Researcher: The target is an HPt domain-containing protein from Flavobacteriales.

Target sequence: MDRHYDLTYLNQVFHGNESMVQEIVKLFLSQGPQFGQDMNACVRQSRWSDLHPLAHKLKSSVNMLGMAGLVPLVLDIERISKFEEEPSRLPELVSSLTADMEVACKALSQDLSEAMAGRTLPSNGLRRA

Starting minibinder: SNLMKEALGIVRRMSNEKRKIFLSAFIIWANRQLGLEVEEEEVEEEEVTEEQLLEALRKIEEKEGPYDLEPWIDIMRRVA

Here is the predicted structure of the unmutated complex.
Amino acid sequence: MDRHYDLTYLNQVFHGNESMVQEIVKLFLSQGPQFGQDMNACVRQSRWSDLHPLAHKLKSSVNMLGMAGLVPLVLDIERISKFEEEPSRLPELVSSLTADMEVACKALSQDLSEAMAGRTLPSNGLRRA
Amino acid sequence: SNLMKEALGIVRRMSNEKRKIFLSAFIIWANRQLGLEVEEEEVEEEEVTEEQLLEALRKIEEKEGPYDLEPWIDIMRRVA
Repeated sequence: MDRHYDLTYLNQVFHGNESMVQEIVKLFLSQGPQFGQDMNACVRQSRWSDLHPLAHKLKSSVNMLGMAGLVPLVLDIERISKFEEEPSRLPELVSSLTADMEVACKALSQDLSEAMAGRTLPSNGLRRA
Repeated sequence: SNLMKEALGIVRRMSNEKRKIFLSAFIIWANRQLGLEVEEEEVEEEEVTEEQLLEALRKIEEKEGPYDLEPWIDIMRRVA
């Protein structure tokens, strides 16, 4: 089953403290656009050593939010930018990551807005066209 | 490391209730990253000491590098 996100991990470690999980979700959503802009700037300027720490930090956040569709892209970007082997792959990988992250963040943002209006934040966001 | 010092400082400034919840969550996460199996409810019942926090931070930084701690630091700043 394809999922945009999966909050099972955060709900487990914070024991269903919905307020704390929602704050973590808000933090990630506020950081998302800047991650995309910074990563694209690194690609445009061939700054691979600056791209690696961005990918590494994003990897931890993506794993916390259960964004499984992003994981392979983030791992490839982290590895390639770290070792600077095959950097010609990085523009396409960052473009794919940015596009997929925007979709996942939109789904998560919509579900968060509904939760703040009195509905429970779902543990996962099922993909819909 | 500078991230370890910042994390400790923020934890010391948290309310006791927030500190207990956060440290439990962090130690559970760290044990999973280190491949250790620890009963989740046991971590909750026993207060995590500063020594346990520092040991986990050191092991994570040695194994995964310093960047794995940054998302947790951002969370600490948000929820503290």

Modeller: All structures and outcomes here are model predictions, so experiments might show different effects on binding.

Researcher: The first mutant has Ile21Gln and Ile28Arg in binder helix 2, where Ile21 rests against target Met20 and Ile28 against target Val13. What happens?

Modeller: The modelled interface improves, making this the current lead. Gln21 hydrogen-bonds to target Asn17. Arg28 keeps the Val13 contact and hydrogen-bonds to that residue's backbone and to target His15. Polar side chains probably suit this loop-side edge of the site, though either substitution could be responsible.

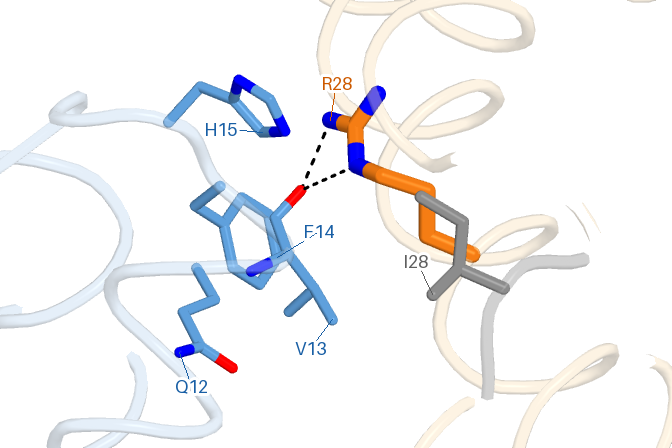
Ile28Arg near target Val13 and His15, with the old side chain gray, the new one orange and target residues blue. These views use one predicted model apiece and draw its polar contacts as dashes; the discussion ignores those that don't recur across predictions.

Researcher: What about Trp29Arg, Glu64Thr and Asp68Ser, in binder helices 2, 3 and 4? Trp29 touches target Tyr9, Glu64 has a backbone hydrogen bond with target His56, and Asp68 hydrogen-bonds to target His56 and Ser60.

Modeller: That mutant scores far below the current lead and cannot be placed reliably on the target. Giving up an aromatic contact and Asp68's carboxylate together may be too costly, but the effects are inseparable.

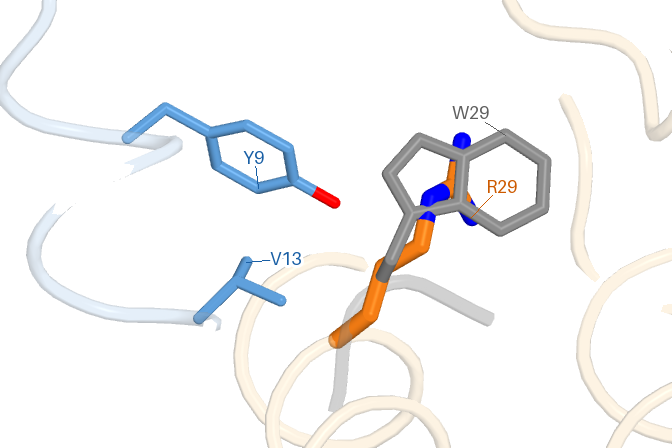
Trp29Arg beside target Tyr9 and Val13.

Researcher: Suppose Asp68Ser comes with Arg28Tyr and Ile75Tyr. Arg28 bonds to target Val13 and His15, while Ile75, in helix 4, meets target Ile24 and Met64.

Modeller: The modelled interface deteriorates sharply, leaving no trustworthy arrangement. Tyrosine may crowd the hydrophobic patch around position 75. Asp68Ser is common to both of these mutants, which makes it suspect without proving anything.

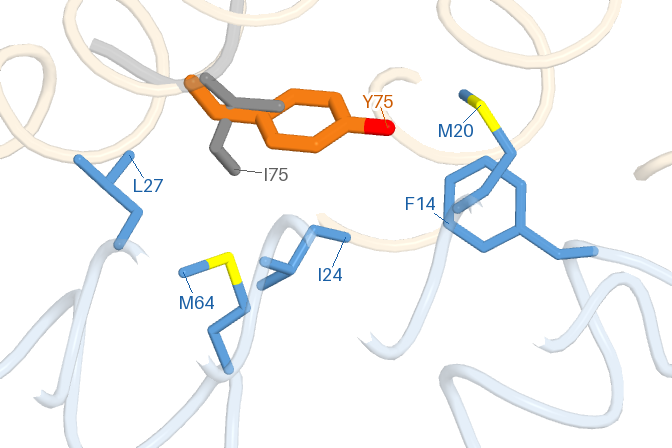
Ile75Tyr among target Phe14, Met20, Ile24, Leu27 and Met64.

Researcher: And Gln21Phe with Glu40Met? Gln21 hydrogen-bonds to target Asn17, and Glu40, in a binder loop, only grazes target Gln12 and His15.

Modeller: This is a poorer predicted binder than the current lead. Phe21 lies against target Phe14, Asn17 and Met20, while Met40 makes no lasting contact. Binder Arg32 and Glu44 also lose hydrogen bonds to target Gln12 and His15, respectively. The added hydrophobic contact apparently fails to repay the lost polar ones.

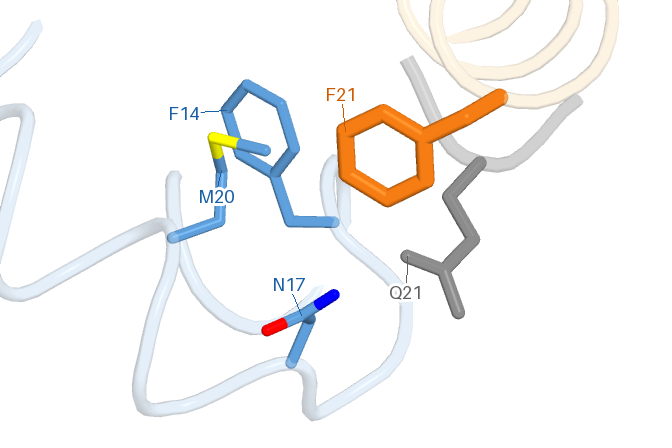
Gln21Phe beside target Phe14, Asn17 and Met20.

Researcher: How do Phe22Met and Tyr67Glu fare? Phe22 in helix 2 touches target Phe14, and Tyr67 in helix 4 touches target Pro53 and His56.

Modeller: The mutant scores above the current lead and replaces it. Both new residues keep the same partners, while binder Arg28 and Arg32 each lose a hydrogen bond, so contacts alone don't explain the gain. Glutamate might suit the positive charge of nearby target Lys57.

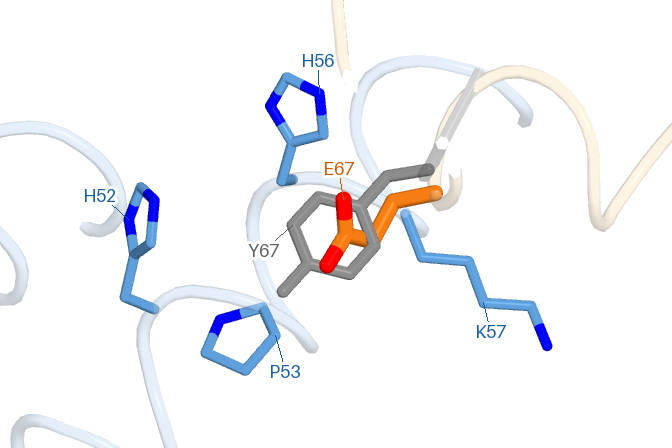
Tyr67Glu near target His52, Pro53, His56 and Lys57.

Researcher: Consider Asp74Leu, Ile75Val and Arg78His in helix 4. Asp74 hydrogen-bonds to target Gln31 and forms a salt bridge with target Lys57. Ile75 meets target Ile24 and Met64. Arg78 pairs with target Glu23, touches Leu27 and lies near the like-charged Lys26.

Modeller: It is a much poorer predicted binder, with no dependable docking. Removing both salt-bridging side chains while shrinking the hydrophobic one between them plausibly undermines this helix's grip.

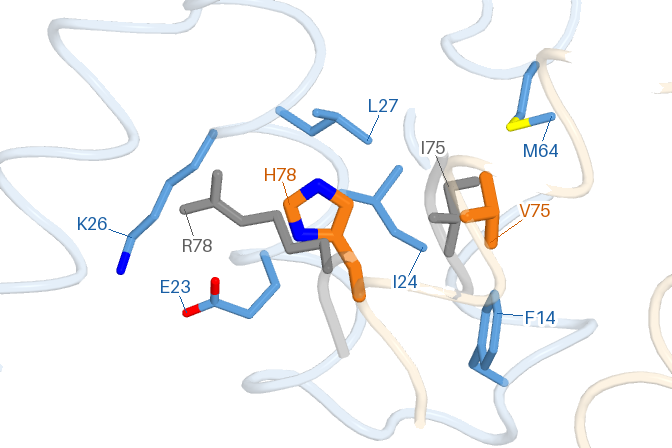
Arg78His and Ile75Val, overlaid on the earlier design's pose, near target Glu23, Ile24, Lys26, Leu27 and Met64.

Researcher: What of Arg28Lys, Glu67Gln and Val79Ala? Arg28 contacts target Val13, Glu67 target Pro53 and His56, and Val79, in helix 4, target Met20.

Modeller: The modelled interface deteriorates badly, and the binder's position becomes uncertain. Each substitution looks mild, but losing a guanidinium group, a negative charge and some hydrophobic surface may add up.

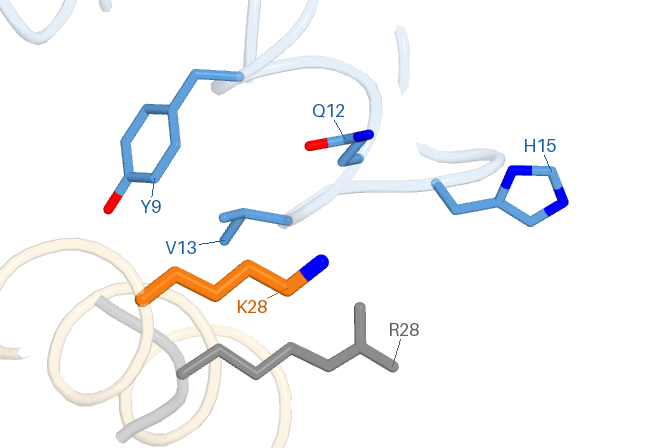
Arg28Lys near target Tyr9, Gln12, Val13 and His15.

Researcher: Then take Glu67Asp and Val79Leu, starting from those same contacts with target Pro53, His56 and Met20.

Modeller: This mutant scores below the current lead. Asp67 keeps His56 but loses Pro53, and binder Glu64 loses its backbone hydrogen bond with His56. Leu79 reaches target Phe14 and Glu23 as well as Met20. Aspartate may be too short, or leucine too bulky despite its extra contacts.

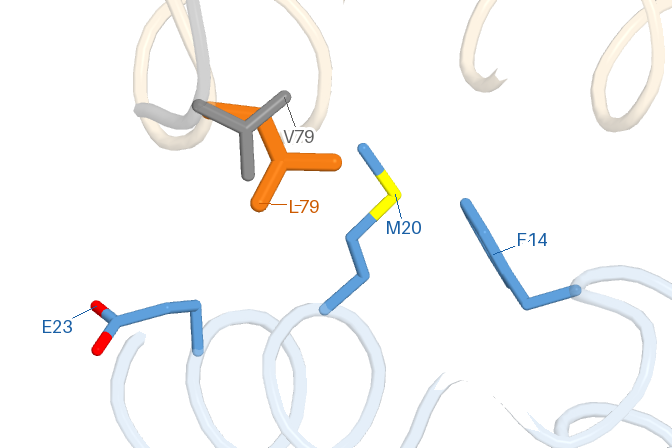
Val79Leu beside target Phe14, Met20 and Glu23.

Researcher: What does Glu70Leu do alone? Glu70, in helix 4, lies along target Lys57 and forms a salt bridge with it.

Modeller: It gives a poorer predicted binder. Leu70 still touches Lys57 but cannot pair with its charge. Since nothing else is substituted, this suggests that an acidic side chain suits the spot better than a hydrophobic one.

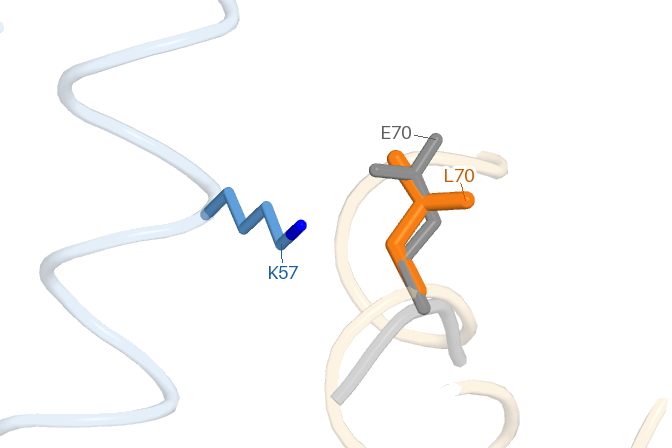
Glu70Leu beside target Lys57.

Researcher: And its neighbour, Pro71Leu? Pro71 only brushes target Lys57, Ser60, Ser61 and Met64.

Modeller: The modelled interface improves, and this becomes the current lead. Leu71 settles against target Ser60, and binder Glu64 now rests on target His56, although Glu70 fits less closely against Lys57. Leucine probably fills space that proline leaves open, and its backbone NH may steady helix 4.

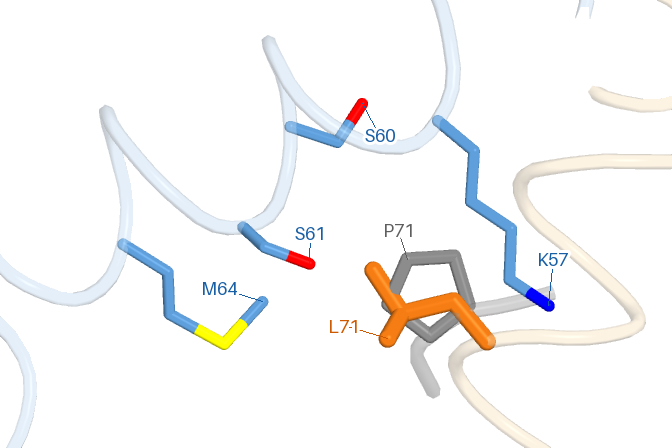
Pro71Leu near target Lys57, Ser60, Ser61 and Met64.

Researcher: How about Glu44Arg with Val79Thr? Glu44, in a binder loop, touches target His15, and Val79 touches target Met20.

Modeller: The pair scores below the current lead. Arg44 has no persistent partner, Thr79 stays against Met20, and binder Glu64 slips off target His56. The cost could come from losing the loop contact or from putting a hydroxyl beside hydrophobic methionine.

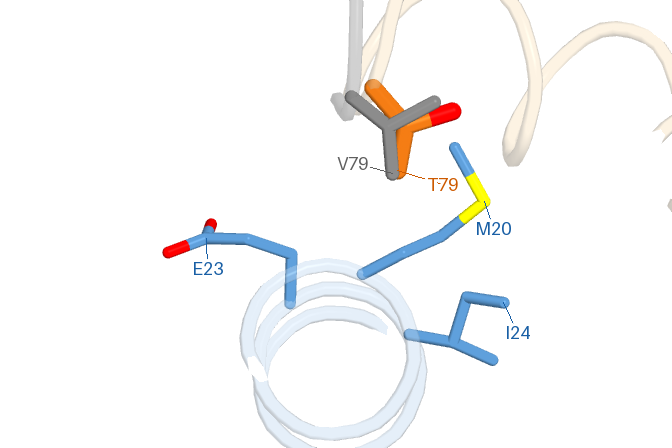
Val79Thr near target Met20, Glu23 and Ile24.

Researcher: Another mutant combines Ser24Ala in helix 2, Glu47Asn in a loop and Leu53Phe in helix 3. Ser24 skims target His15, and the others have no regular target contact.

Modeller: It is a better predicted binder and takes over as the current lead. None of the new residues holds a target contact, but binder Arg28 regains its hydrogen bonds to target His15 and the Val13 backbone. Binder Glu70 loses its salt bridge to target Lys57, so that bridge seems dispensable here. The benefit is probably indirect, perhaps through alanine's preference for helices or changed packing within the binder.

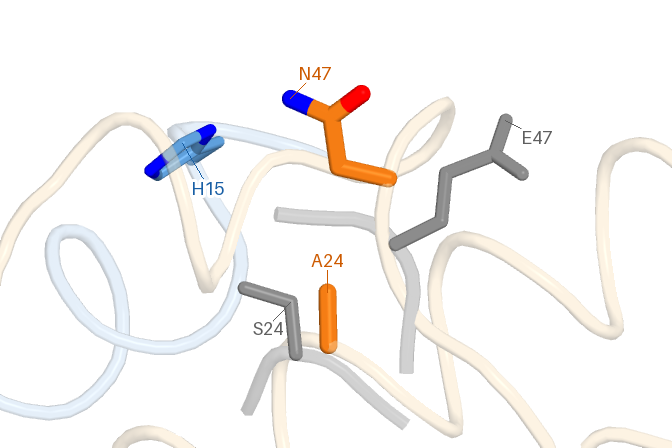
Ser24Ala and Glu47Asn, shown with target His15.

Researcher: What follows from Met4Pro? Met4 sits in helix 1, without any sustained target contact.

Modeller: The mutant scores far below the current lead. Pro4 makes no contact either. Binder Glu70 recovers its salt bridge and Glu64 leaves target His56, which hardly explains so large a drop. Proline may disturb helix 1, or the fold may miss methionine's side chain.

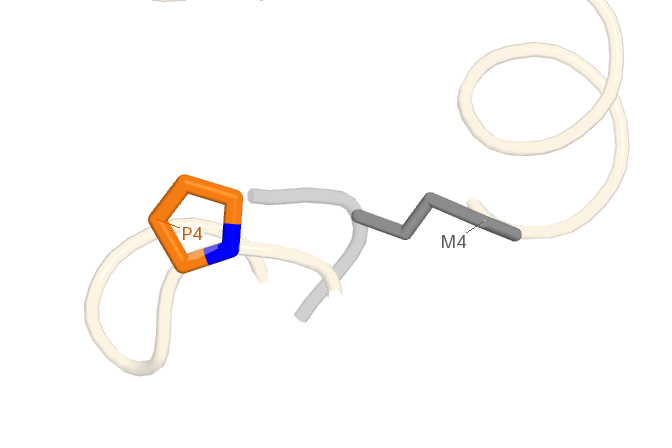
Met4Pro, with the old binder overlaid on the new pose and no target residue near enough to draw.

Researcher: Now Trp29Phe, Arg58Glu and Glu67Tyr. Trp29 contacts target Tyr9 and Met64, Arg58 in helix 3 has no stable target partner, and Glu67 meets target Pro53, His56 and Lys57.

Modeller: The modelled interface deteriorates greatly. Phe29 touches target Ser60 and Met64 and has a backbone hydrogen bond with Tyr9, but no longer nestles against it. Tyr67 loses Lys57, and Glu58 makes no contact. This fits a preference for tryptophan at 29 and glutamate at 67, though the charge reversal at 58 could also matter.

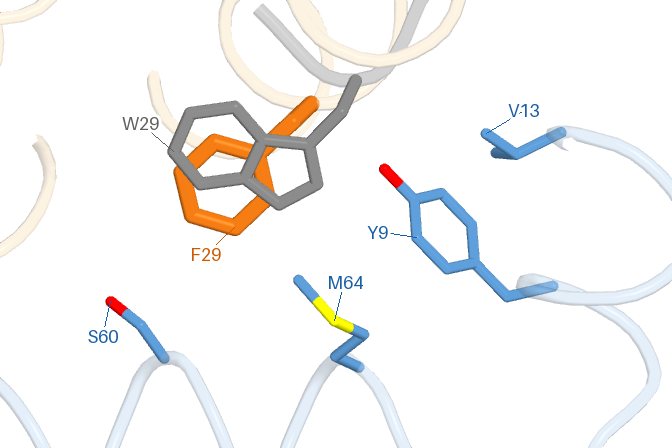
Trp29Phe among target Tyr9, Val13, Ser60 and Met64.

Researcher: What about Leu23Ile and Arg32His in helix 2, plus Glu39Thr in a loop? Only Arg32 consistently touches the target, at Tyr9.

Modeller: The mutant scores about level with the current lead, which stays. His32 keeps the Tyr9 contact and adds a hydrogen bond to it, while binder Glu64 loses touch with target His56. Ile23 and Thr39 remain off the interface. Position 32 seems to accept either side chain.

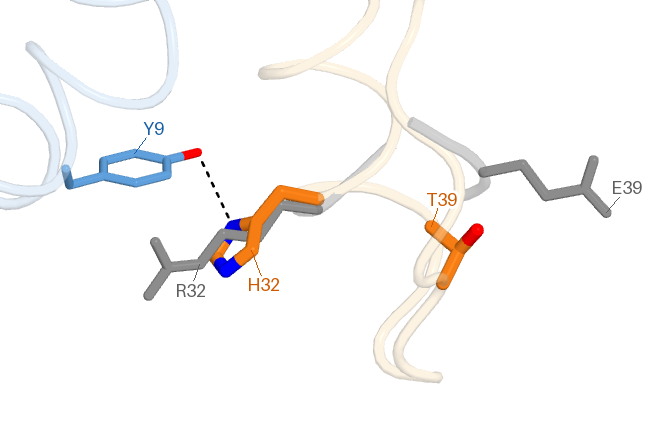
Arg32His and Glu39Thr, shown with target Tyr9.

Researcher: And Lys18Glu with Leu71Asn? Lys18, in helix 2, lies against target Met20, and Leu71 against target Lys57 and Ser60.

Modeller: That makes a far poorer predicted binder. Glu18 still touches Met20, but Asn71 keeps only Lys57. Binder Trp29 loses target Met64, and Asp68 loses its hydrogen bond to target His56. Asparagine probably fills this space less well than leucine, although Lys18Glu may contribute.

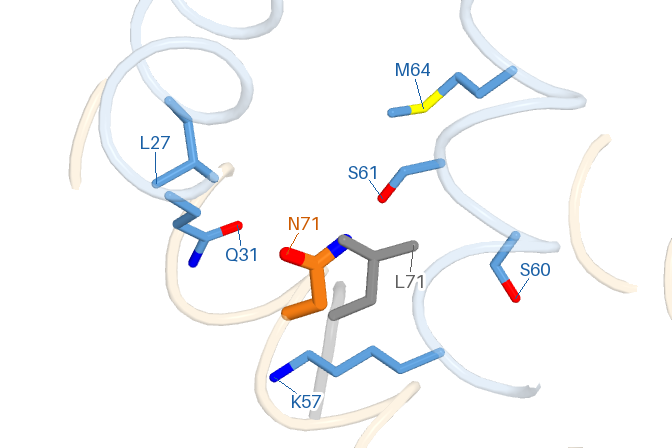
Leu71Asn near target Lys57, Ser60, Ser61 and Met64.

Researcher: Which design comes out best overall?

Modeller: The one carrying Ile21Gln, Phe22Met, Ser24Ala, Ile28Arg, Glu47Asn, Leu53Phe, Tyr67Glu and Pro71Leu. It scores far above the starting design, and its predicted interface is confident.

Final sequence: SNLMKEALGIVRRMSNEKRKQMLAAFIRWANRQLGLEVEEEEVEEENVTEEQFLEALRKIEEKEGPEDLELWIDIMRRVA

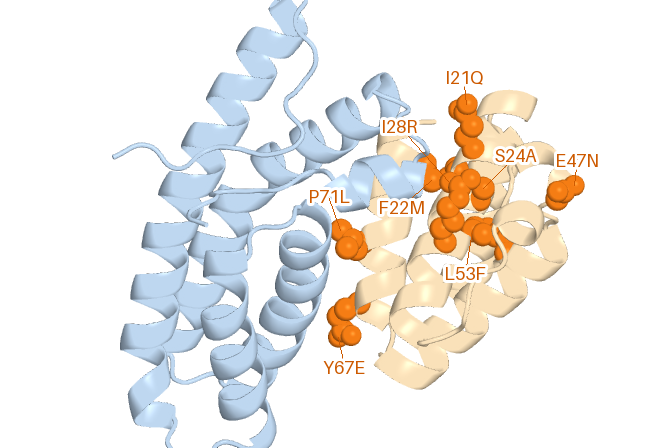
The final complex, with the target pale blue, the binder pale orange and side chains that differ from the start as orange spheres.

Researcher: So what does this target want from a binder?

Modeller: The predictions favor a hydrophobic centre with polar edges, presented by binder helices 2 and 4. Binder Met22, Ala25, Trp29, Trp72, Ile75 and Val79 cover target Tyr9, Val13, Phe14, Met20, Ile24, Leu27 and Met64. Leucine at binder position 71, against target Lys57 and Ser60, has the clearest support of any gain.

At one edge, they favor hydrogen-bonding side chains, with binder Gln21 facing target Asn17 and Arg28 facing target Val13 and His15. Near target His56 and Lys57, they favor acidic binder residues: Glu67, Asp68, Glu70 and Asp74. Binder Arg78 supplies a positive partner for target Glu23.

They disfavor proline at binder position 4 and leucine at 70. More tentatively, since these changes come only in combinations, they argue against replacing binder Trp29 or Asp68, altering Ile75 or Val79, or stripping the charges from helix 4.